Designing a minibinder against the sand fly protein HE1

The target is the putative major epididymal secretory protein HE1 of Phlebotominae: MLRYLILAAFIPAILATEGVTTCAAGHDSPIQVTVEGCPVAPCDITLGGEAIMRVVFQAYQDIPSFSPRTIAFLLGIPVPYTLPPEIVNHACDHLEDGECPIPYGTVVTYVFRLPVGPNYPPTNNLQIELSLMDPSNNVINCVRVPINAVP

The starting binder is: NPANMPENERPTRRELDDTMEQLRRLYFYYLRQIIADKRAGEDTEEDLEQLLELVERFRRPMIALARRRDREDVRRRFRRIRREIIRQYRNN

Here is the predicted structure of the unmutated complex.
């Protein structure tokens, strides 16, 4: 009995990726961001593959729907990157534990996929800024994740 | 602020070369897409202008970051990259 209680008390909260950062001042951050297979940023993403990011956030107002917006930075300078329309247009279908509309006060987990094309050049020191946008183009929350695009 | 960085904290020649090569590969990745669109009959002049502006956006920060002895080489490499982008676009 006591041994099981001690073991349960020592299970660490190990789901968050270390080294994710905030966006511009005034934007809310998610409660937690976990990049699959990446305990510590920068996260390696294989060319032709994808990063899978679990974004835990709380609704600070009713959210009828939302969409991801991604800006890629190299050395702090924006570089072209376009999310596929099916990722942009179907974000509500990728809530692990909820659905749109998301009521005020609800905590949900969004599973975001960031594809990297097979012909993309190997690139270190990228930052991916992920913003979740409401239908009025307001930022619900924002996070920056250091990545490397690797062969 | 790169202007105030001590010289020994600035990129080494090898680190600078690796970064410049990474940038060159990225610019030519975008250029190949532009040329493919041009060959398909699309109007790509604005896409080329946007690519050249991207090259220019990296030029000043890279010069400012470089060690004093490496700055002219960085300027020269950016001039060569720009000329080669234009040449390949016009010839394809």
């Amino acid at each position: 009995m006591l041994r099981y209680l001690i073991l349960a008390a020592f299970i660490p909260a190990i789901l968050a990726t270390e080294g994710v950062t905030t966006c511009a001042a005034g934007h809310d951050s998610p409660i937690q961001v976990t990049v699959e297979g990446c305990p510590v940023a920068p996260c390696d993403i294989t060319l032709g593959g994808e990063a899978i990011m679990r974004v835990v956030f709380q609704a600070y107002q009713d959210i009828p729907s939302f969409s991801p917006r991604t800006i890629a930075f190299l050395l702090g300078i924006p570089v072209p990157y376009t999310l596929p329309p099916e990722i942009v247009n179907h974000a509500c279908d990728h809530l692990e534990d909820g659905e749109c509309p998301i009521p005020y006060g609800t905590v949900v987990t969004y599973v975001f996929r960031l594809p990297v094309g097979p012909n993309y050049p190997p690139t270190n020191n990228l930052q991916i800024e992920l913003s979740l946008m409401d239908p009025s183009n307001n930022v619900i929350n924002c996070v920056r994740v250091p990545i490397n695009a690797v062969p | 602020n790169p202007a105030n960085m001590p010289e020994n904290e600035r990129p080494t020649r090898r680190e600078l070369d690796d970064t410049m090569e990474q940038l060159r590969r990225l610019y030519f990745y975008y250029l190949r897409q532009i040329i493919a669109d041009k060959r398909a009959g699309e109007d790509t002049e604005e896409d080329l202008e946007q690519l050249l502006e991207l090259v220019e956006r990296f030029r000043r920060p890279m010069i400012a970051l470089a060690r004093r002895r490496d700055r002219e080489d960085v300027r020269r490499r950016f001039r060569r990259i720009r000329r080669e982008i234009i040449r390949q676009y016009r010839n394809n």

All structures and binding outcomes here are computed predictions, with no measurements behind them.

What does Y29L+Y30F+L54D+R57F do to the starting binder? Predicted binding is greatly reduced, and no reliable bound arrangement emerges. On the binder's first helix, Y29 had rested against target N119, Y120 and P121, and Y30 against target P80. On the second, R57 lay against target I77 and L54 grazed target I77 through P80. Placing charged aspartate beside that nonpolar stretch is plausibly costly, though any of the substitutions could contribute.

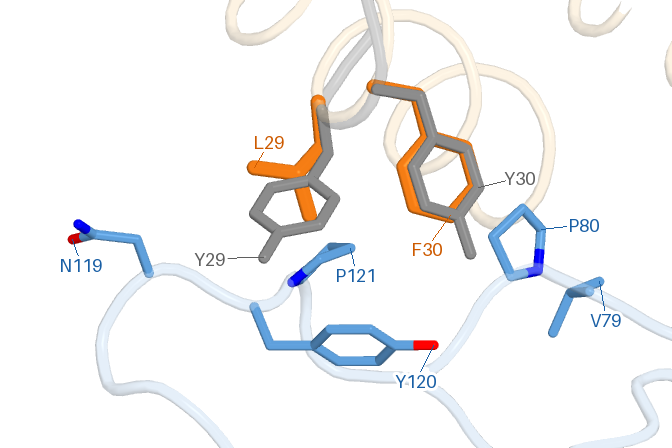
Y29L and Y30F laid onto the earlier pose near target V79, P80 and N119 to P121, with old side chains gray, new ones orange and target residues blue. Each close-up shows one of several predicted models, with close polar atoms joined by dashes; the description keeps to bonds found in a majority of the models.

How does Q22E+L26P fare? It is a far poorer predicted binder, with no dependable placement. Binder Q22 had touched target T123 and hydrogen-bonded to the backbone of N124, while binder L26 met target V79, Y120 and P121. Proline probably disrupts the first helix, and glutamate cannot donate a hydrogen bond as glutamine can.

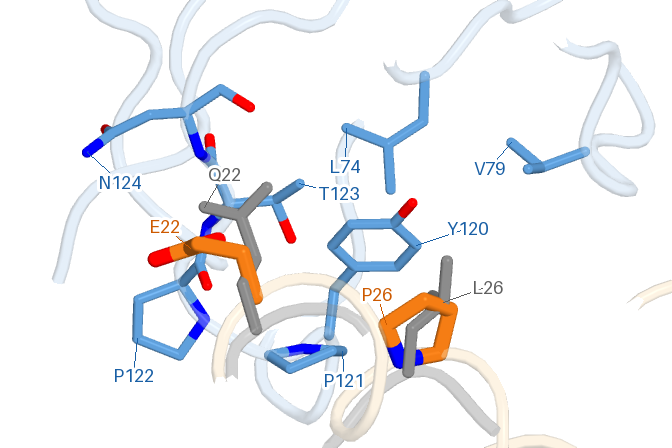
L26P and Q22E laid onto the earlier pose near target L74, V79 and Y120 to N124.

What comes of R25Q+Y30Q? The pair is computed to be highly unfavorable, leaving the complex uncertain. Binder R25 only brushed target P121, whereas binder Y30 lay against target P80 and hydrogen-bonded to its backbone. Aromatic rings pair well with proline, so losing the tyrosine is the likelier cause.

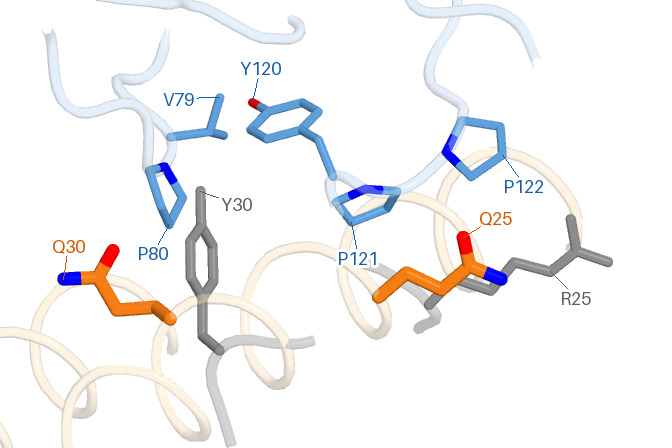
Y30Q and R25Q near target V79, P80 and Y120 to P122.

What happens with Q22M+P61L? Predicted binding is improved, and this becomes the working design. Binder M22 gives up glutamine's hydrogen bond but stays against target T123 and N124 and reaches L74. In the second helix, where proline hardly met target I77, L61 nestles against both L75 and I77. Binder L54 also takes up contact with target V79 as binder L26 loses it. Fuller nonpolar coverage and a steadier helix may both help, but this step cannot divide the credit.

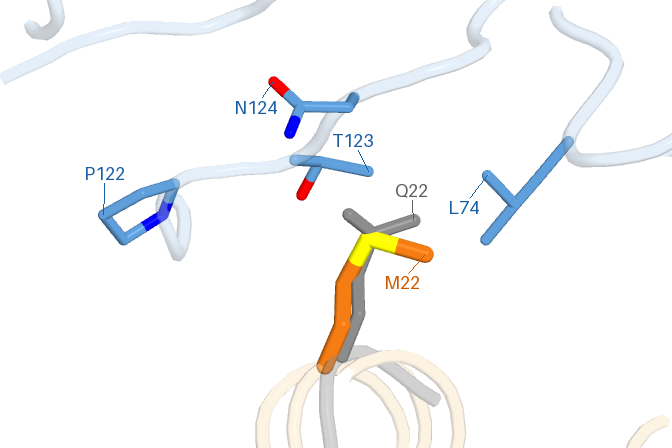
Q22M near target L74 and P122 to N124.

What is the effect of adding A3E+Y27L? Predicted binding is essentially unchanged, and neither substitution is kept. Binder positions 3, in a loop, and 27, in the first helix, make no lasting target contact before or after. Binder Y30 gains target V79 while binder F58 loses target L75, perhaps an even trade.

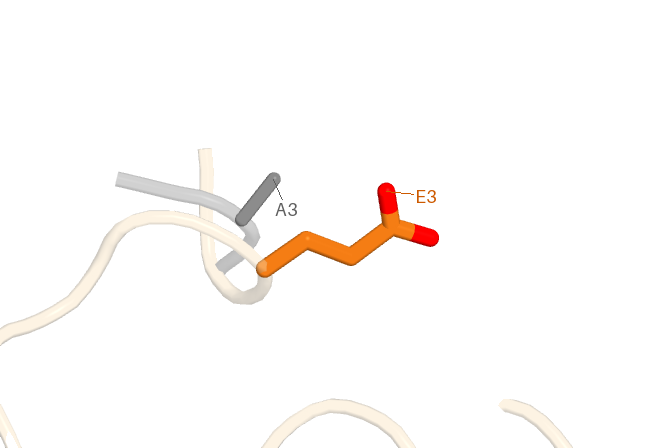
A3E, with no target residue close enough to draw.

And A3E+R69E? This pair is predicted to be harmless but no real help, so the working design stands. Like position 3, position 69 in the binder's third helix stays clear of the target, which probably explains why reversing its charge matters little.

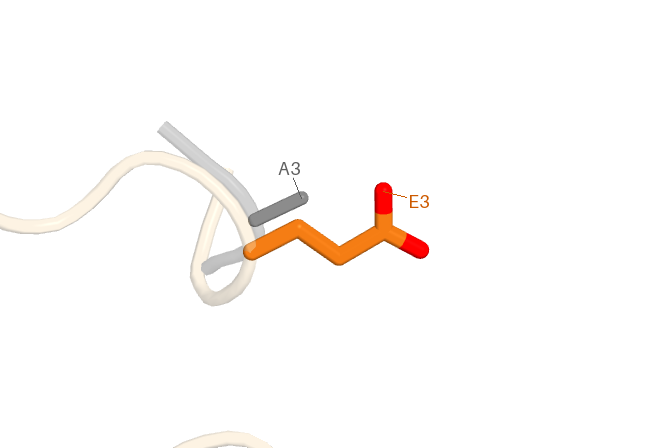
A3E, with no target residue within drawing range.

Where does L54Y+L61F lead? Predicted binding is sharply reduced, and the binder finds no trustworthy position. Its L54 had sat against target V79, and its L61 against target L75 and I77. Aromatic rings may be too bulky at one or both sites.

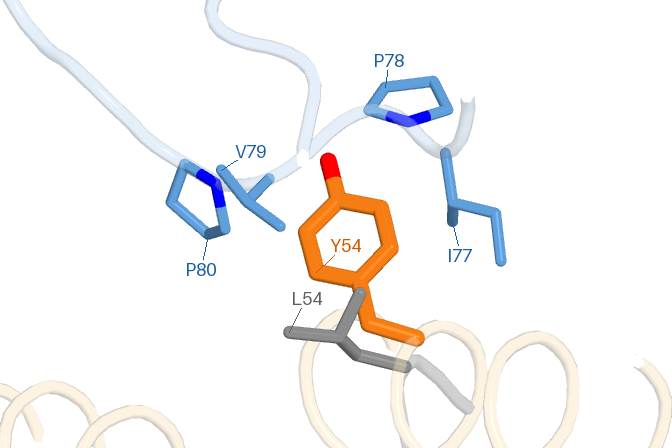
L54Y near target I77 to P80.

How does the binder respond to Y30W+F58H? It becomes a much poorer predicted binder and sits differently. Binder W30 still meets target P80 but loses the backbone hydrogen bond. In the second helix, F58 had covered target L74, L75, I77 and V79; H58 retains only I77 and hydrogen-bonds to the backbone of P78. Binder P11 and T19 now reach target L75, while binder L54 and R57 lose their partners. Polar histidine seems ill suited to this greasy patch, though tryptophan may share the blame.

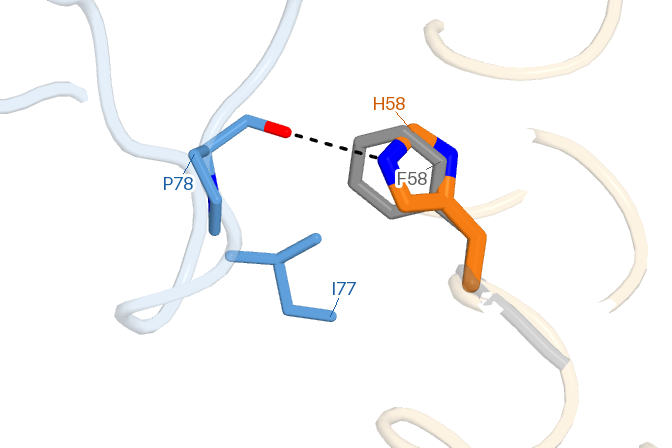
F58H near target I77 and P78, with the old binder laid onto the new pose.

What about D17N+L23I+Y27L+Y89H? The set is computed to be favorable, and all four substitutions enter the working design. Binder L23 had skimmed target L74, and I23 skims both L74 and L75. Binder positions 17, 27 and 89 have no persistent target contact either way. As in the earlier step containing Y27L, binder Y30 gains target V79 and binder F58 loses target L75. That exchange brought no benefit then, so the contacts do not clearly explain the gain.

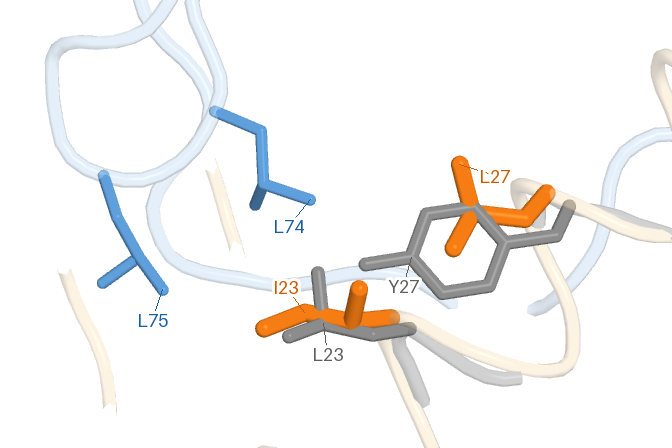
L23I and Y27L near target L74 and L75.

What follows from M22Y+L26M? The pair is predicted to be very harmful. Binder M22 had fitted against target L74, T123 and N124, but Y22 only grazes the last two. Binder M26 keeps leucine's partners, target Y120 and P121, and adds L74 and T123. The rigid tyrosine may fit poorly where flexible methionine could adapt, and the wider reach of M26 does not rescue the pair.

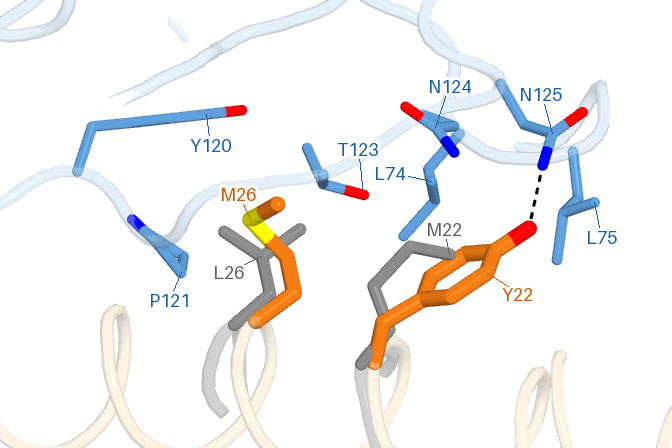
L26M and M22Y near target L74, L75, Y120, P121 and T123 to N125.

How does M22R+I23V+L54H+F58Y turn out? Predicted binding is heavily reduced, with no credible docking. Binder M22, L54 and F58 had between them covered target L74, I77 and V79. Each becomes charged or more polar, which probably suits those hydrocarbon side chains badly, while valine shortens the binder's lightly engaged I23.

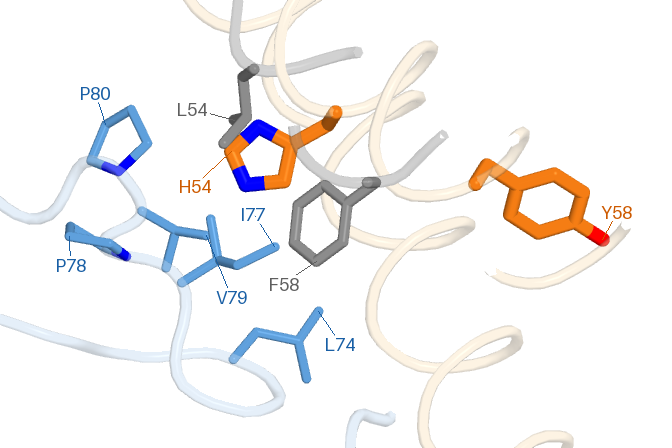
F58Y and L54H laid onto the earlier pose near target L74 and I77 to P80.

What does M22Q+Y29R+L54A+R57M bring? The result is a far poorer predicted binder whose placement is unresolved. Binder position 22 reverts to glutamine, which had not reached target L74. The binder also loses the Y29 ring beside target Y120 and P121, most of the L54 side chain beside target V79, and the arginine beside target I77. The combined loss of nonpolar surface is a plausible cause.

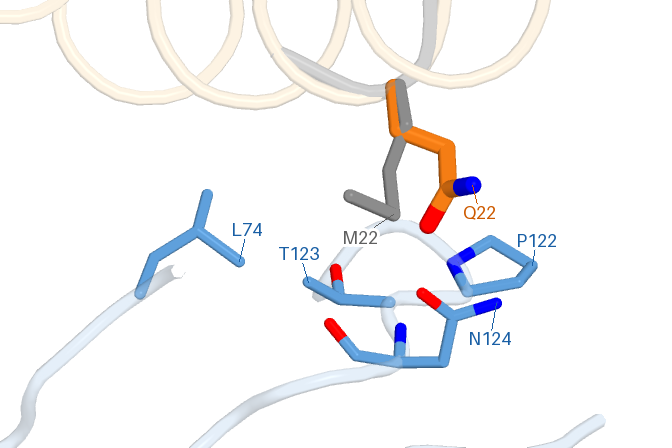
M22Q laid onto the earlier pose near target L74 and P122 to N124.

What is the outcome of M22F+L26P+R57M+F58L? It is computed to be strongly unfavorable, and no convincing complex forms. Proline again threatens the binder's first helix where L26 met target Y120 and P121. Binder position 22 stiffens beside target L74, and the binder residues at 57 and 58, both formerly against target I77, shrink. Their separate effects cannot be told apart.

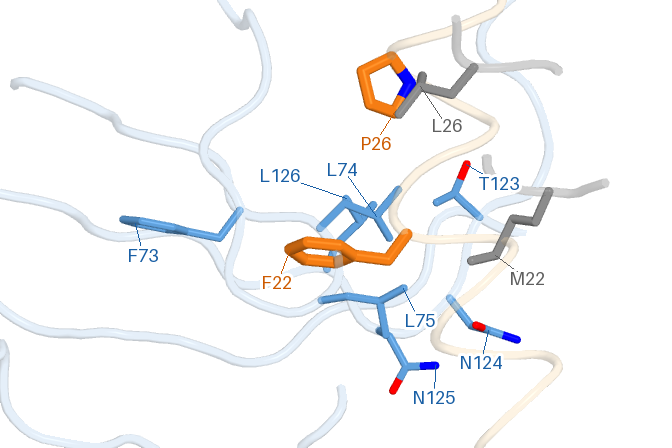
M22F and L26P laid onto the earlier pose near target F73 to L75 and T123 to L126.

What does Y29D+F58H do? Predicted binding is greatly reduced, and the binder moves on the target. Binder Y29 had spanned target N119, Y120 and P121, whereas D29 scarcely reaches Y120. Binder H58 abandons target L74, I77 and V79 for P80 and a hydrogen bond to the P78 backbone, and binder L26 loses target P121. Both steps with H58 show this bond and a displaced binder, suggesting that it is no substitute for nonpolar contact.

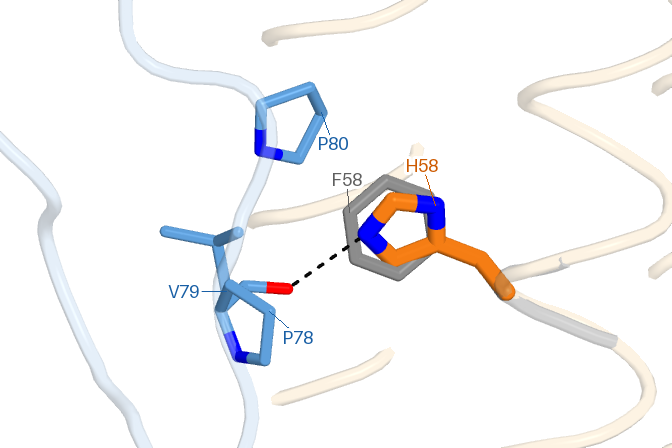
F58H near target P78 to P80, with the old binder laid onto the new pose.

How does I23L+L26W perform? It is predicted to be harmful, though less severely. Binder L23 presses more fully on target L74 and L75 than isoleucine did. Binder W26 keeps target Y120 and P121, adds L74 and hydrogen-bonds to T123, and binder R25 gains target P121. However, binder M22 loses target N124 and binder F58 loses target V79, so the large ring may be displacing useful contacts.

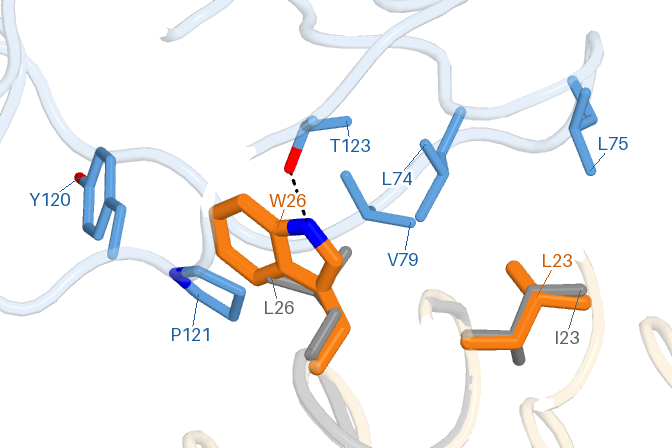
L26W and I23L near target L74, L75, V79, Y120, P121 and T123.

The best design overall carries D17N+Q22M+L23I+Y27L+P61L+Y89H. It is a far better predicted binder than the start, with a confidently modelled interface.

Its sequence is: NPANMPENERPTRRELNDTMEMIRRLLFYYLRQIIADKRAGEDTEEDLEQLLELVERFRRLMIALARRRDREDVRRRFRRIRREIIRQHRNN

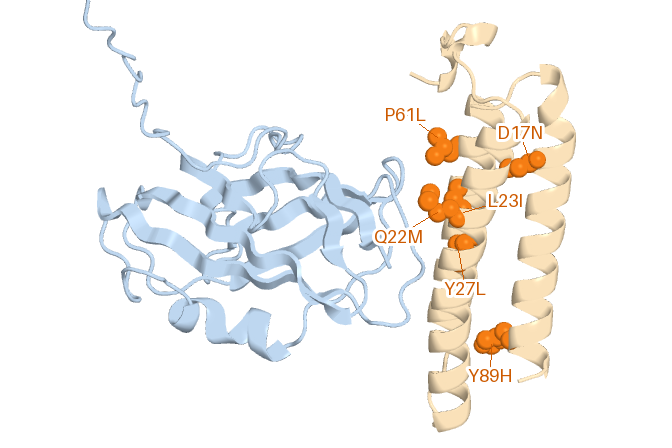
The final complex, with the target pale blue, the binder pale orange and side chains that differ from the start as orange spheres.

What does this target want from a binder? The predictions favor two helices laying mostly nonpolar side chains across target L74 to P80 and N119 to N124. On the binder's first helix, they favor flexible M22 against target L74, T123 and N124, medium-sized L26 against Y120 and P121, aromatic Y29 against N119 to P121, and Y30 against V79 and P80, with a backbone hydrogen bond. On the second, they favor L54 against target V79, the long R57 side chain along I77, F58 across L74, I77 and V79, and L61 against L75 and I77.

They disfavor proline at binder position 26, polar or charged replacements at 29, 54 and 58, and bulkier rings at 22, 26, 30, 54 and 61. These substitutions all came in groups, so each warning is an inference. An added contact or hydrogen bond appears to be a poor bargain when it disturbs the existing nonpolar fit.